# Substitutions in a minibinder against an Rha family regulator

The surface covered by this binder combines a hydrophobic patch, arginines on a neighbouring helix and a long, proline-rich loop. It belongs to an Rha family transcriptional regulator from Comamonadaceae, and the sequence used may be a single domain of that protein. All structures and changes in binding described here were predicted by computation, not measured.

Target: MRFTDWLDAEPGRNKAVAEHFGLTPSAITHWRRAVPRSRMHELHALTQGAVDFAGMLPRSRGPAAPADPDPGVD

Starting minibinder, 85 residues: SLQKQAEAVADVAEGFINDFASAIKAGASRKKIESRRDDAKTALEVLQDLLKMNPKASKKLIMRFYSLLARFKVLEKKAKELANQ

Predicted complex (target, then binder):
């Protein structure tokens, strides 16, 4: 699953991750966008594999994509 | 397994590379092009790390990585040329 979804699935996970890494909860909130590459293996272990490496990468889709297939005018 | 995780990361990397290519083609803002570039680069670096950790990585996956990397390098050069105009 994605890291942001794992954080949202149970209260207190942000604080627990922050305490594990010796960081602030605000720092872990920034990781919702992307987990630092150097921390990915430890985070994978901390979540017991629930968050895979693909789930630590940024979300693909930005609004800058060219002419995405729009729903057709019907 | 490390093979399956690397395959999933390769799928993500390909998506980011496609987004990067699309932003360049669309003439998106410099900020948006660079954001897509950075996402693609990060995904390729993670894929490379996973391949280095897995001595049993399939030849197909290794070749896929180099194919994606080659495509990314072409796009990176195009993005640099646009930034210099």
């Amino acid at each position: 699953m994605r890291f942001t979804d794992w954080l949202d699935a149970e209260p207190g996970r942000n604080k627990a991750v922050a305490e594990h890494f010796g960081l602030t909860p605000s720092a872990i909130t920034h990781w919702r966008r992307a987990v630092p590459r150097s921390r990915m293996h430890e985070l994978h272990a901390l979540t017991q594999g629930a968050v895979d490496f693909a789930g630590m990468l940024p979300r693909s889709r930005g609004p800058a994509a060219p002419a995405d297939p729009d729903p057709g005018v019907d | 397994s490390l093979q399956k995780q690397a395959e999933a990361v390769a799928d993500v990397a390909e998506g980011f590379i496609n987004d990067f290519a699309s932003a360049i083609k669309a003439g998106a803002s410099r900020k948006k092009i660079e954001s897509r570039r950075d996402d693609a680069k990060t995904a390729l670096e993670v894929l490379q790390d996973l391949l280095k950790m897995n001595p049993k990585a399939s030849k197909k996956l290794i070749m896929r990585f180099y194919s994606l990397l080659a495509r990314f390098k072409v796009l990176e050069k195009k993005a640099k040329e646009l930034a210099n105009q």

At the start, the binder's first helix laid Val9 and Val12 against target Leu57, and Phe16 along target Pro58 to Ser60. Its second helix placed Ala43 on target Leu57, while binder Asp39 and Asp49 formed salt bridges with target Arg33 and Arg37, respectively. Each variant was made from the best design so far, called the current lead, and compared with it.

1. The binder bearing G27R was predicted to engage the target more tightly than the starting design did. Neither glycine nor arginine at this binder loop position made a lasting contact with the target, so the contacts did not explain the gain. G27R was carried forward.

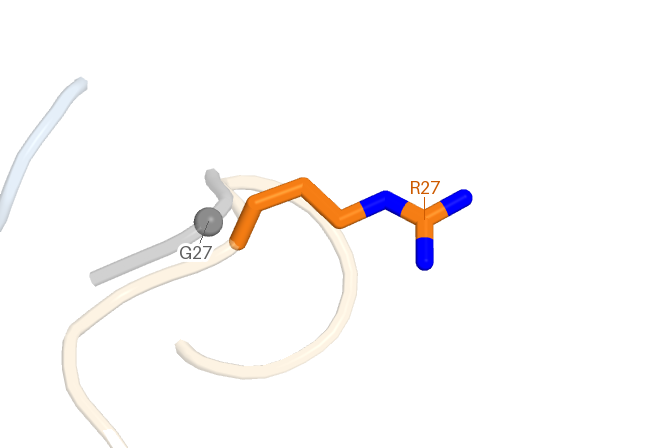
G27R is shown with the old residue in gray and the new in orange, with no target residue (blue in other close-ups) near enough to draw. The close-ups each come from a single predicted structure, whose polar contacts are dashed; the text counts only contacts that most of the models share.

2. With D19G, the complex was likely no different in strength from that of the current lead. Asp19, on the binder's first helix, had hydrogen bonded to target Ser60 and the backbone of Gly62. Glycine gave up both bonds, suggesting that they added little in this setting. The substitution was not kept.

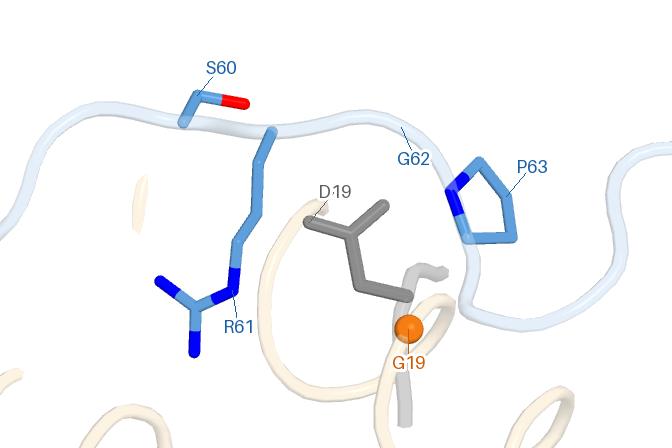
D19G is shown beside target Ser60, Arg61, Gly62 and Pro63.

3. Bearing D19T and A23S, the binder had unchanged predicted affinity. On its first helix, Thr19 lost the hydrogen bonds to target Ser60 and Gly62, and Ser23 lost alanine's faint contact with target Ala64. The binder also shifted on the target. The current lead stayed.

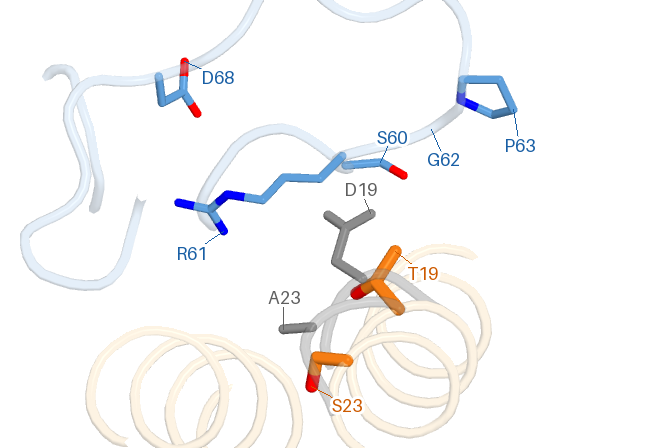
D19T and A23S are shown with target Ser60 to Pro63 and Asp68.

4. The variant carrying V12A and A26L was modelled to engage the target about as tightly as the current lead. On the first helix, the smaller Ala12 only grazed target Leu57, and Leu26 lost alanine's light touch on target Pro66 and Ala67. Binder Phe16 gained contact with Leu57, perhaps compensating, while binder Asp39 lost its salt bridge to target Arg33. Neither substitution was kept.

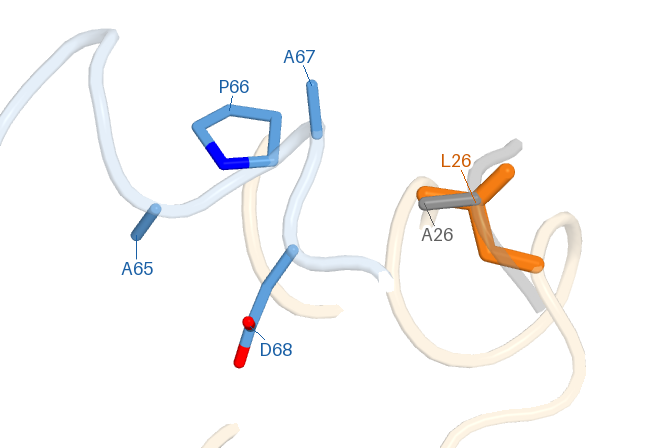
A26L is shown beside target Ala65, Pro66, Ala67 and Asp68.

5. The complex formed with the A23F binder was likely about as tight as with the current lead. Binder Ala23 had just brushed target Ala64, and the much larger phenylalanine found no stable partner on the target. Alanine was retained.

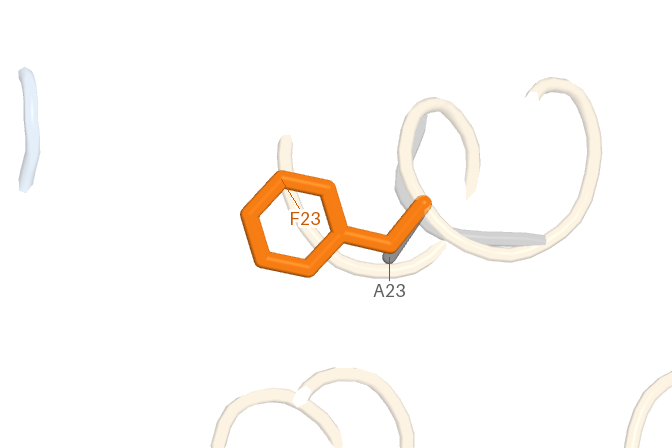
A23F is shown with the old binder laid onto the new pose and no target residue close enough to draw.

6. Bearing D49E, the binder was predicted to bind less strongly. Glutamate preserved the second helix's salt bridge to target Arg37. Elsewhere, binder Asp39 lost its bridge to target Arg33, and binder Val46 replaced Ala43 against target Leu57. The extra methylene may have disturbed the seating of the helix, although the Arg33 bridge had disappeared without penalty in variant 4. Asp49 stayed.

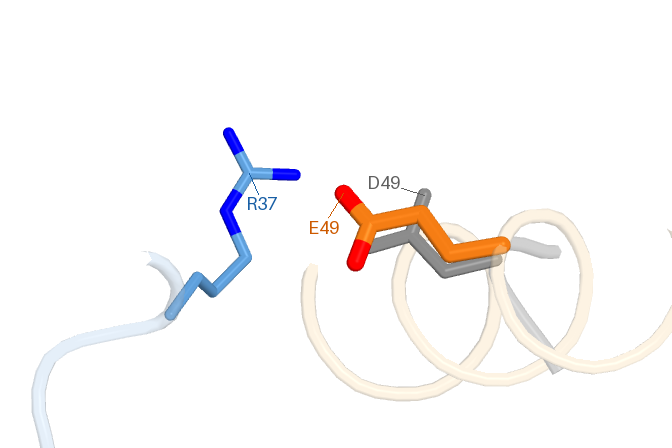
D49E is shown with target Arg37.

7. The binder bearing V9F was predicted to engage the target far less tightly than the current lead. Val9, on the first helix, had nestled among target Phe53, Ala54 and Leu57. With phenylalanine, the binder could not be placed reliably, probably because a site suited to a compact hydrophobic side chain had no room for a ring. Valine was retained.

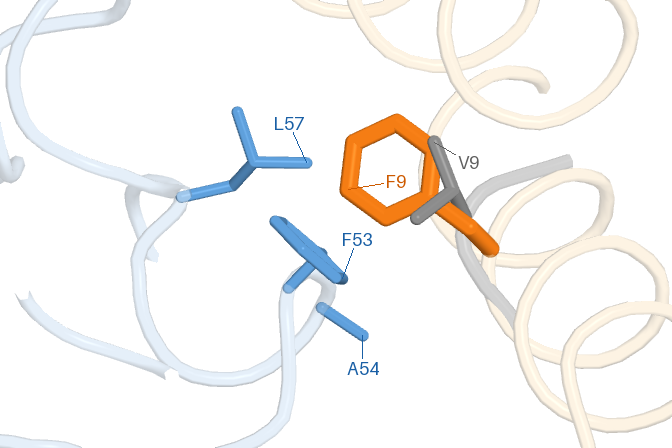
V9F is shown laid onto the earlier design's pose, with target Phe53, Ala54 and Leu57.

8. With K32W and D39W, both on the second helix, the complex was likely no tighter or looser. Trp32 reached target Pro66, where lysine had lacked a consistent partner. Trp39 gave up the salt bridge to target Arg33, kept contact with Pro58 and added Ala34. The binder shifted: its Val46 met target Arg37, its Ala43 left target Leu57, and its Arg36 moved away from the like-charged target Arg61. Gains and losses may have cancelled, and the pair was not kept.

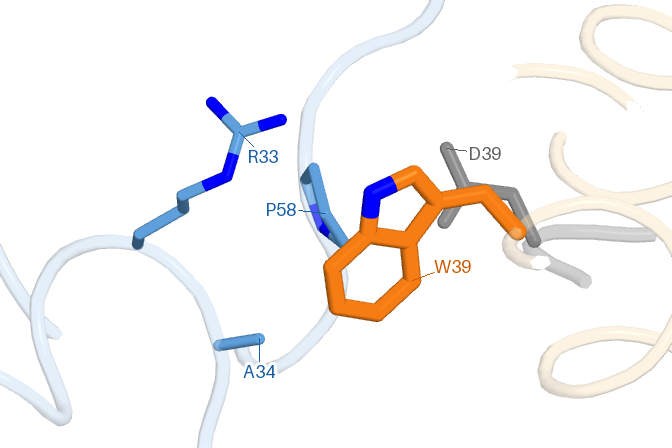
D39W is shown with target Arg33, Ala34 and Pro58.

9. Bearing A28I and A43L, the binder was computed to bind far less strongly. Ala28, in the binder's loop, had made no persistent target contact, whereas Ala43 had rested on target Leu57. No reliable arrangement of the complex emerged. Crowding at position 43 seemed the likelier cause, but this variant alone could not separate the substitutions. Both were dropped.

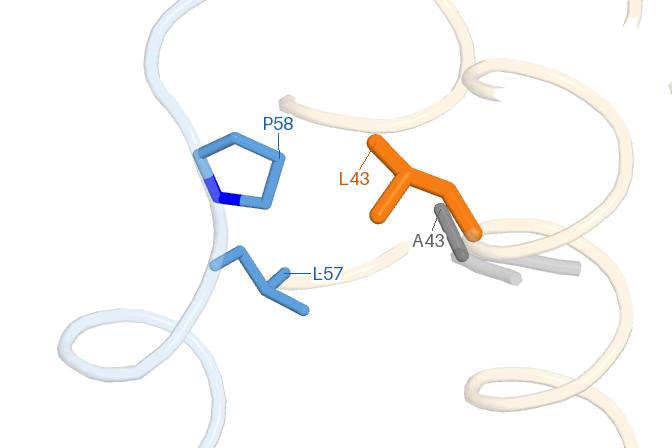
A43L is shown with target Leu57 and Pro58.

10. The V12W binder was expected to engage the target less tightly than the current lead. Tryptophan kept valine's contact with target Leu57 and also reached Arg2. However, the binder moved, separating its Phe16 from target Arg59 and its Asp39 from target Arg33. The bulky ring apparently cost more in overall fit than its added contact returned, and Val12 stayed.

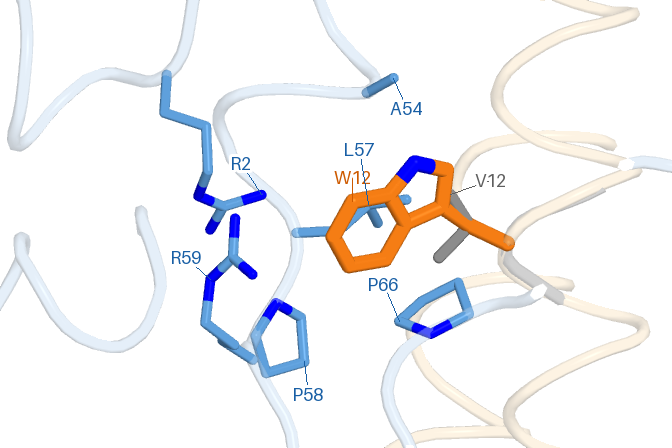
V12W is shown with the old binder laid onto the new pose, near target residues including Arg2, Ala54, Leu57 and Arg59.

11. With D19T alone, the complex was likely as tight as with the current lead. Threonine traded aspartate's hydrogen bonds to target Ser60 and Gly62 for a glancing contact with Gly62. As in variants 2 and 3, those bonds appeared dispensable, perhaps because exposed polar groups can bond to water instead. The current lead was unchanged.

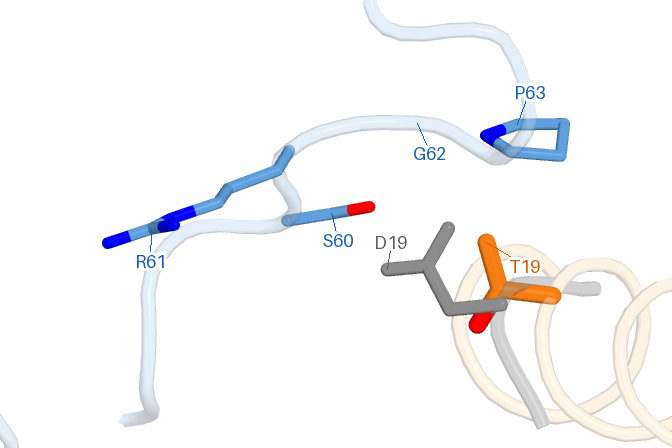
D19T is shown beside target Ser60, Arg61, Gly62 and Pro63.

12. Bearing only A43L, the binder was predicted to bind far less strongly. Alanine's methyl group had fitted against target Leu57, and leucine left no dependable model of the complex. This substitution was therefore enough to account for variant 9, probably because the second helix lay too close to the target to admit a larger side chain. Ala43 stayed.

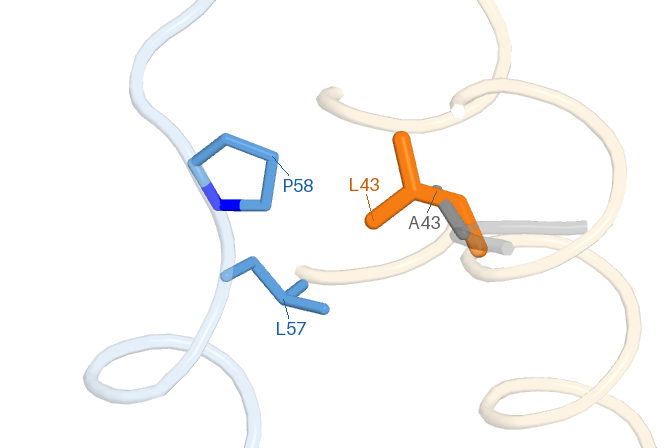
A43L is shown next to target Leu57 and Pro58.

13. The binder bearing F16L was predicted to engage the target far more tightly than the current lead. Phenylalanine had lain along target Pro58, Arg59 and Ser60, and leucine kept Pro58 and Ser60. The binder shifted, and its Gln5 lost hydrogen bonds to target His44 and the Phe53 backbone. These losses did not explain the gain, though a smaller side chain may have let the first helix settle better against the target loop. F16L joined G27R in the current lead.

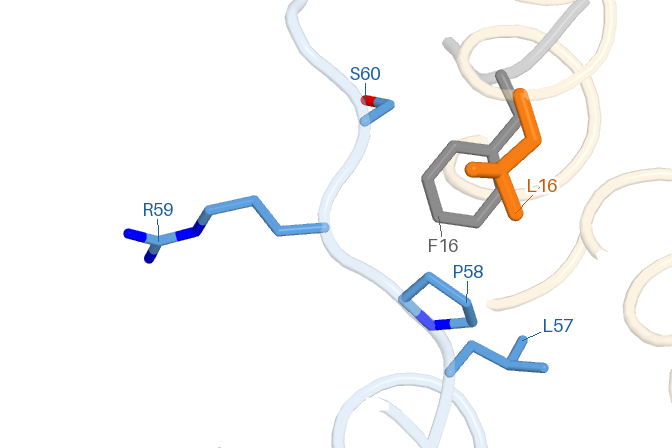
F16L is shown with target Leu57, Pro58, Arg59 and Ser60.

14. With K32D and T42L, the complex was likely tighter than with the current lead. On the second helix, Lys32 had sat near the positive charge of target Arg61, and aspartate turned that repulsion into a salt bridge. Thr42 had only skimmed target Arg37 and Leu57, while leucine pressed against both and against Met40. Binder Asp19 also gained contacts with target Ser60 and Gly62, and binder Ser22 hydrogen bonded to the backbone of target Ala64. Charge pairing, hydrophobic burial or both could have helped, and the substitutions were carried forward together.

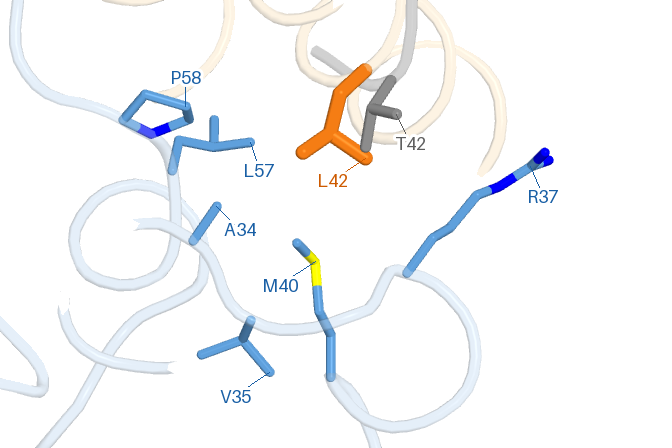
T42L is shown among target residues including Arg37, Met40 and Leu57.

15. Bearing A28S, the binder bound with essentially unchanged predicted strength. Alanine and serine at this loop position both made only marginal contact with target Ala64 through Ala67, so the added hydroxyl seemed to offer nothing. It was not kept.

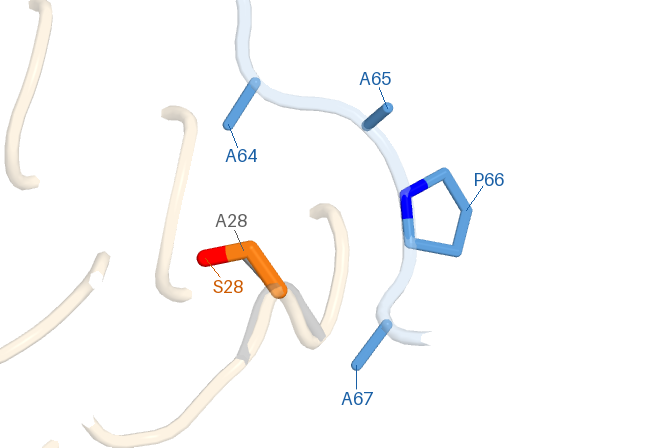
A28S is shown beside target Ala64, Ala65, Pro66 and Ala67.

16. The variant carrying L16S and D19V was modelled to engage the target less tightly than the current lead. Ser16 exchanged leucine's contact with target Pro58 for hydrogen bonds to Ser60. Val19 still lay against target Ser60 and Arg61 but lacked aspartate's hydrogen bonds. Binder Ser22 and Ala26 lost target Ala64, and binder Arg27 lost a backbone bond to target Ala67, although binder Ser35 gained a hydrogen bond to target Arg33. The hold on the loop seemed to loosen, but neither substitution could be singled out, since the other changes at position 19 were made in an earlier lead. Both were dropped.

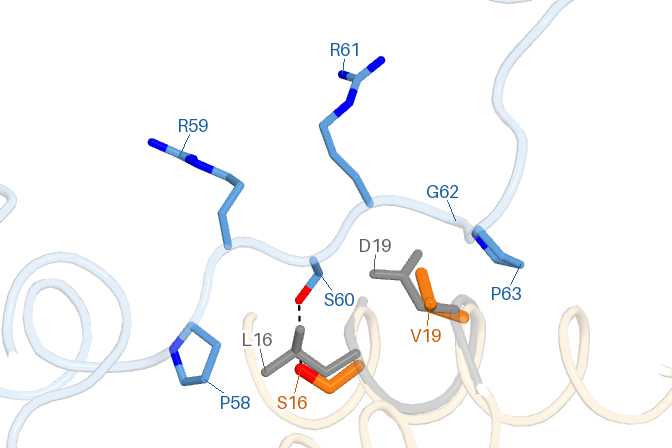
L16S and D19V are shown with the target loop from Pro58 to Pro63.

The best design overall was variant 14, which carried F16L, G27R, K32D and T42L. It was predicted to bind far more tightly than the start, and its interface was modelled with confidence.

Final design: SLQKQAEAVADVAEGLINDFASAIKARASRKDIESRRDDAKLALEVLQDLLKMNPKASKKLIMRFYSLLARFKVLEKKAKELANQ

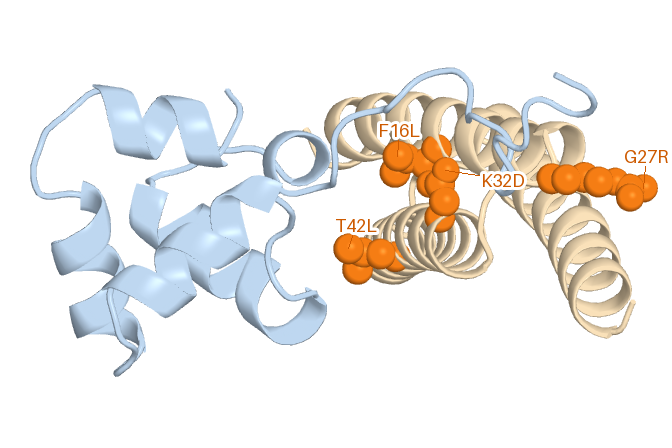
The whole final complex is shown with the target in pale blue, the binder in pale orange and the side chains that differ from the start as orange spheres.

For this target, the predictions favored a closely fitted hydrophobic core around target Leu57, built from binder Val9, Val12, Leu42 and Ala43. Size mattered: phenylalanine at position 9 and leucine at 43 were the most damaging choices, and tryptophan at 12 also hurt. Beside target Pro58, binder position 16 did much better with leucine than with phenylalanine.

Around that core, the favored design met target arginines with acidic side chains: binder Asp32 and Asp39 with Arg61, Asp39 with Arg33, and Glu45 and Asp49 with Arg37. Aspartate was preferred to glutamate at 49, though Asp39 was replaceable in one paired variant, and Asp32 and Leu42 were supported only as a pair. Arginine was favored over glycine at 27 for unclear reasons. Overall, the predictions favored keeping the core side chains compact, complementing the target's positive charges, and avoiding the joint loss of binder Leu16 and Asp19 along the target loop.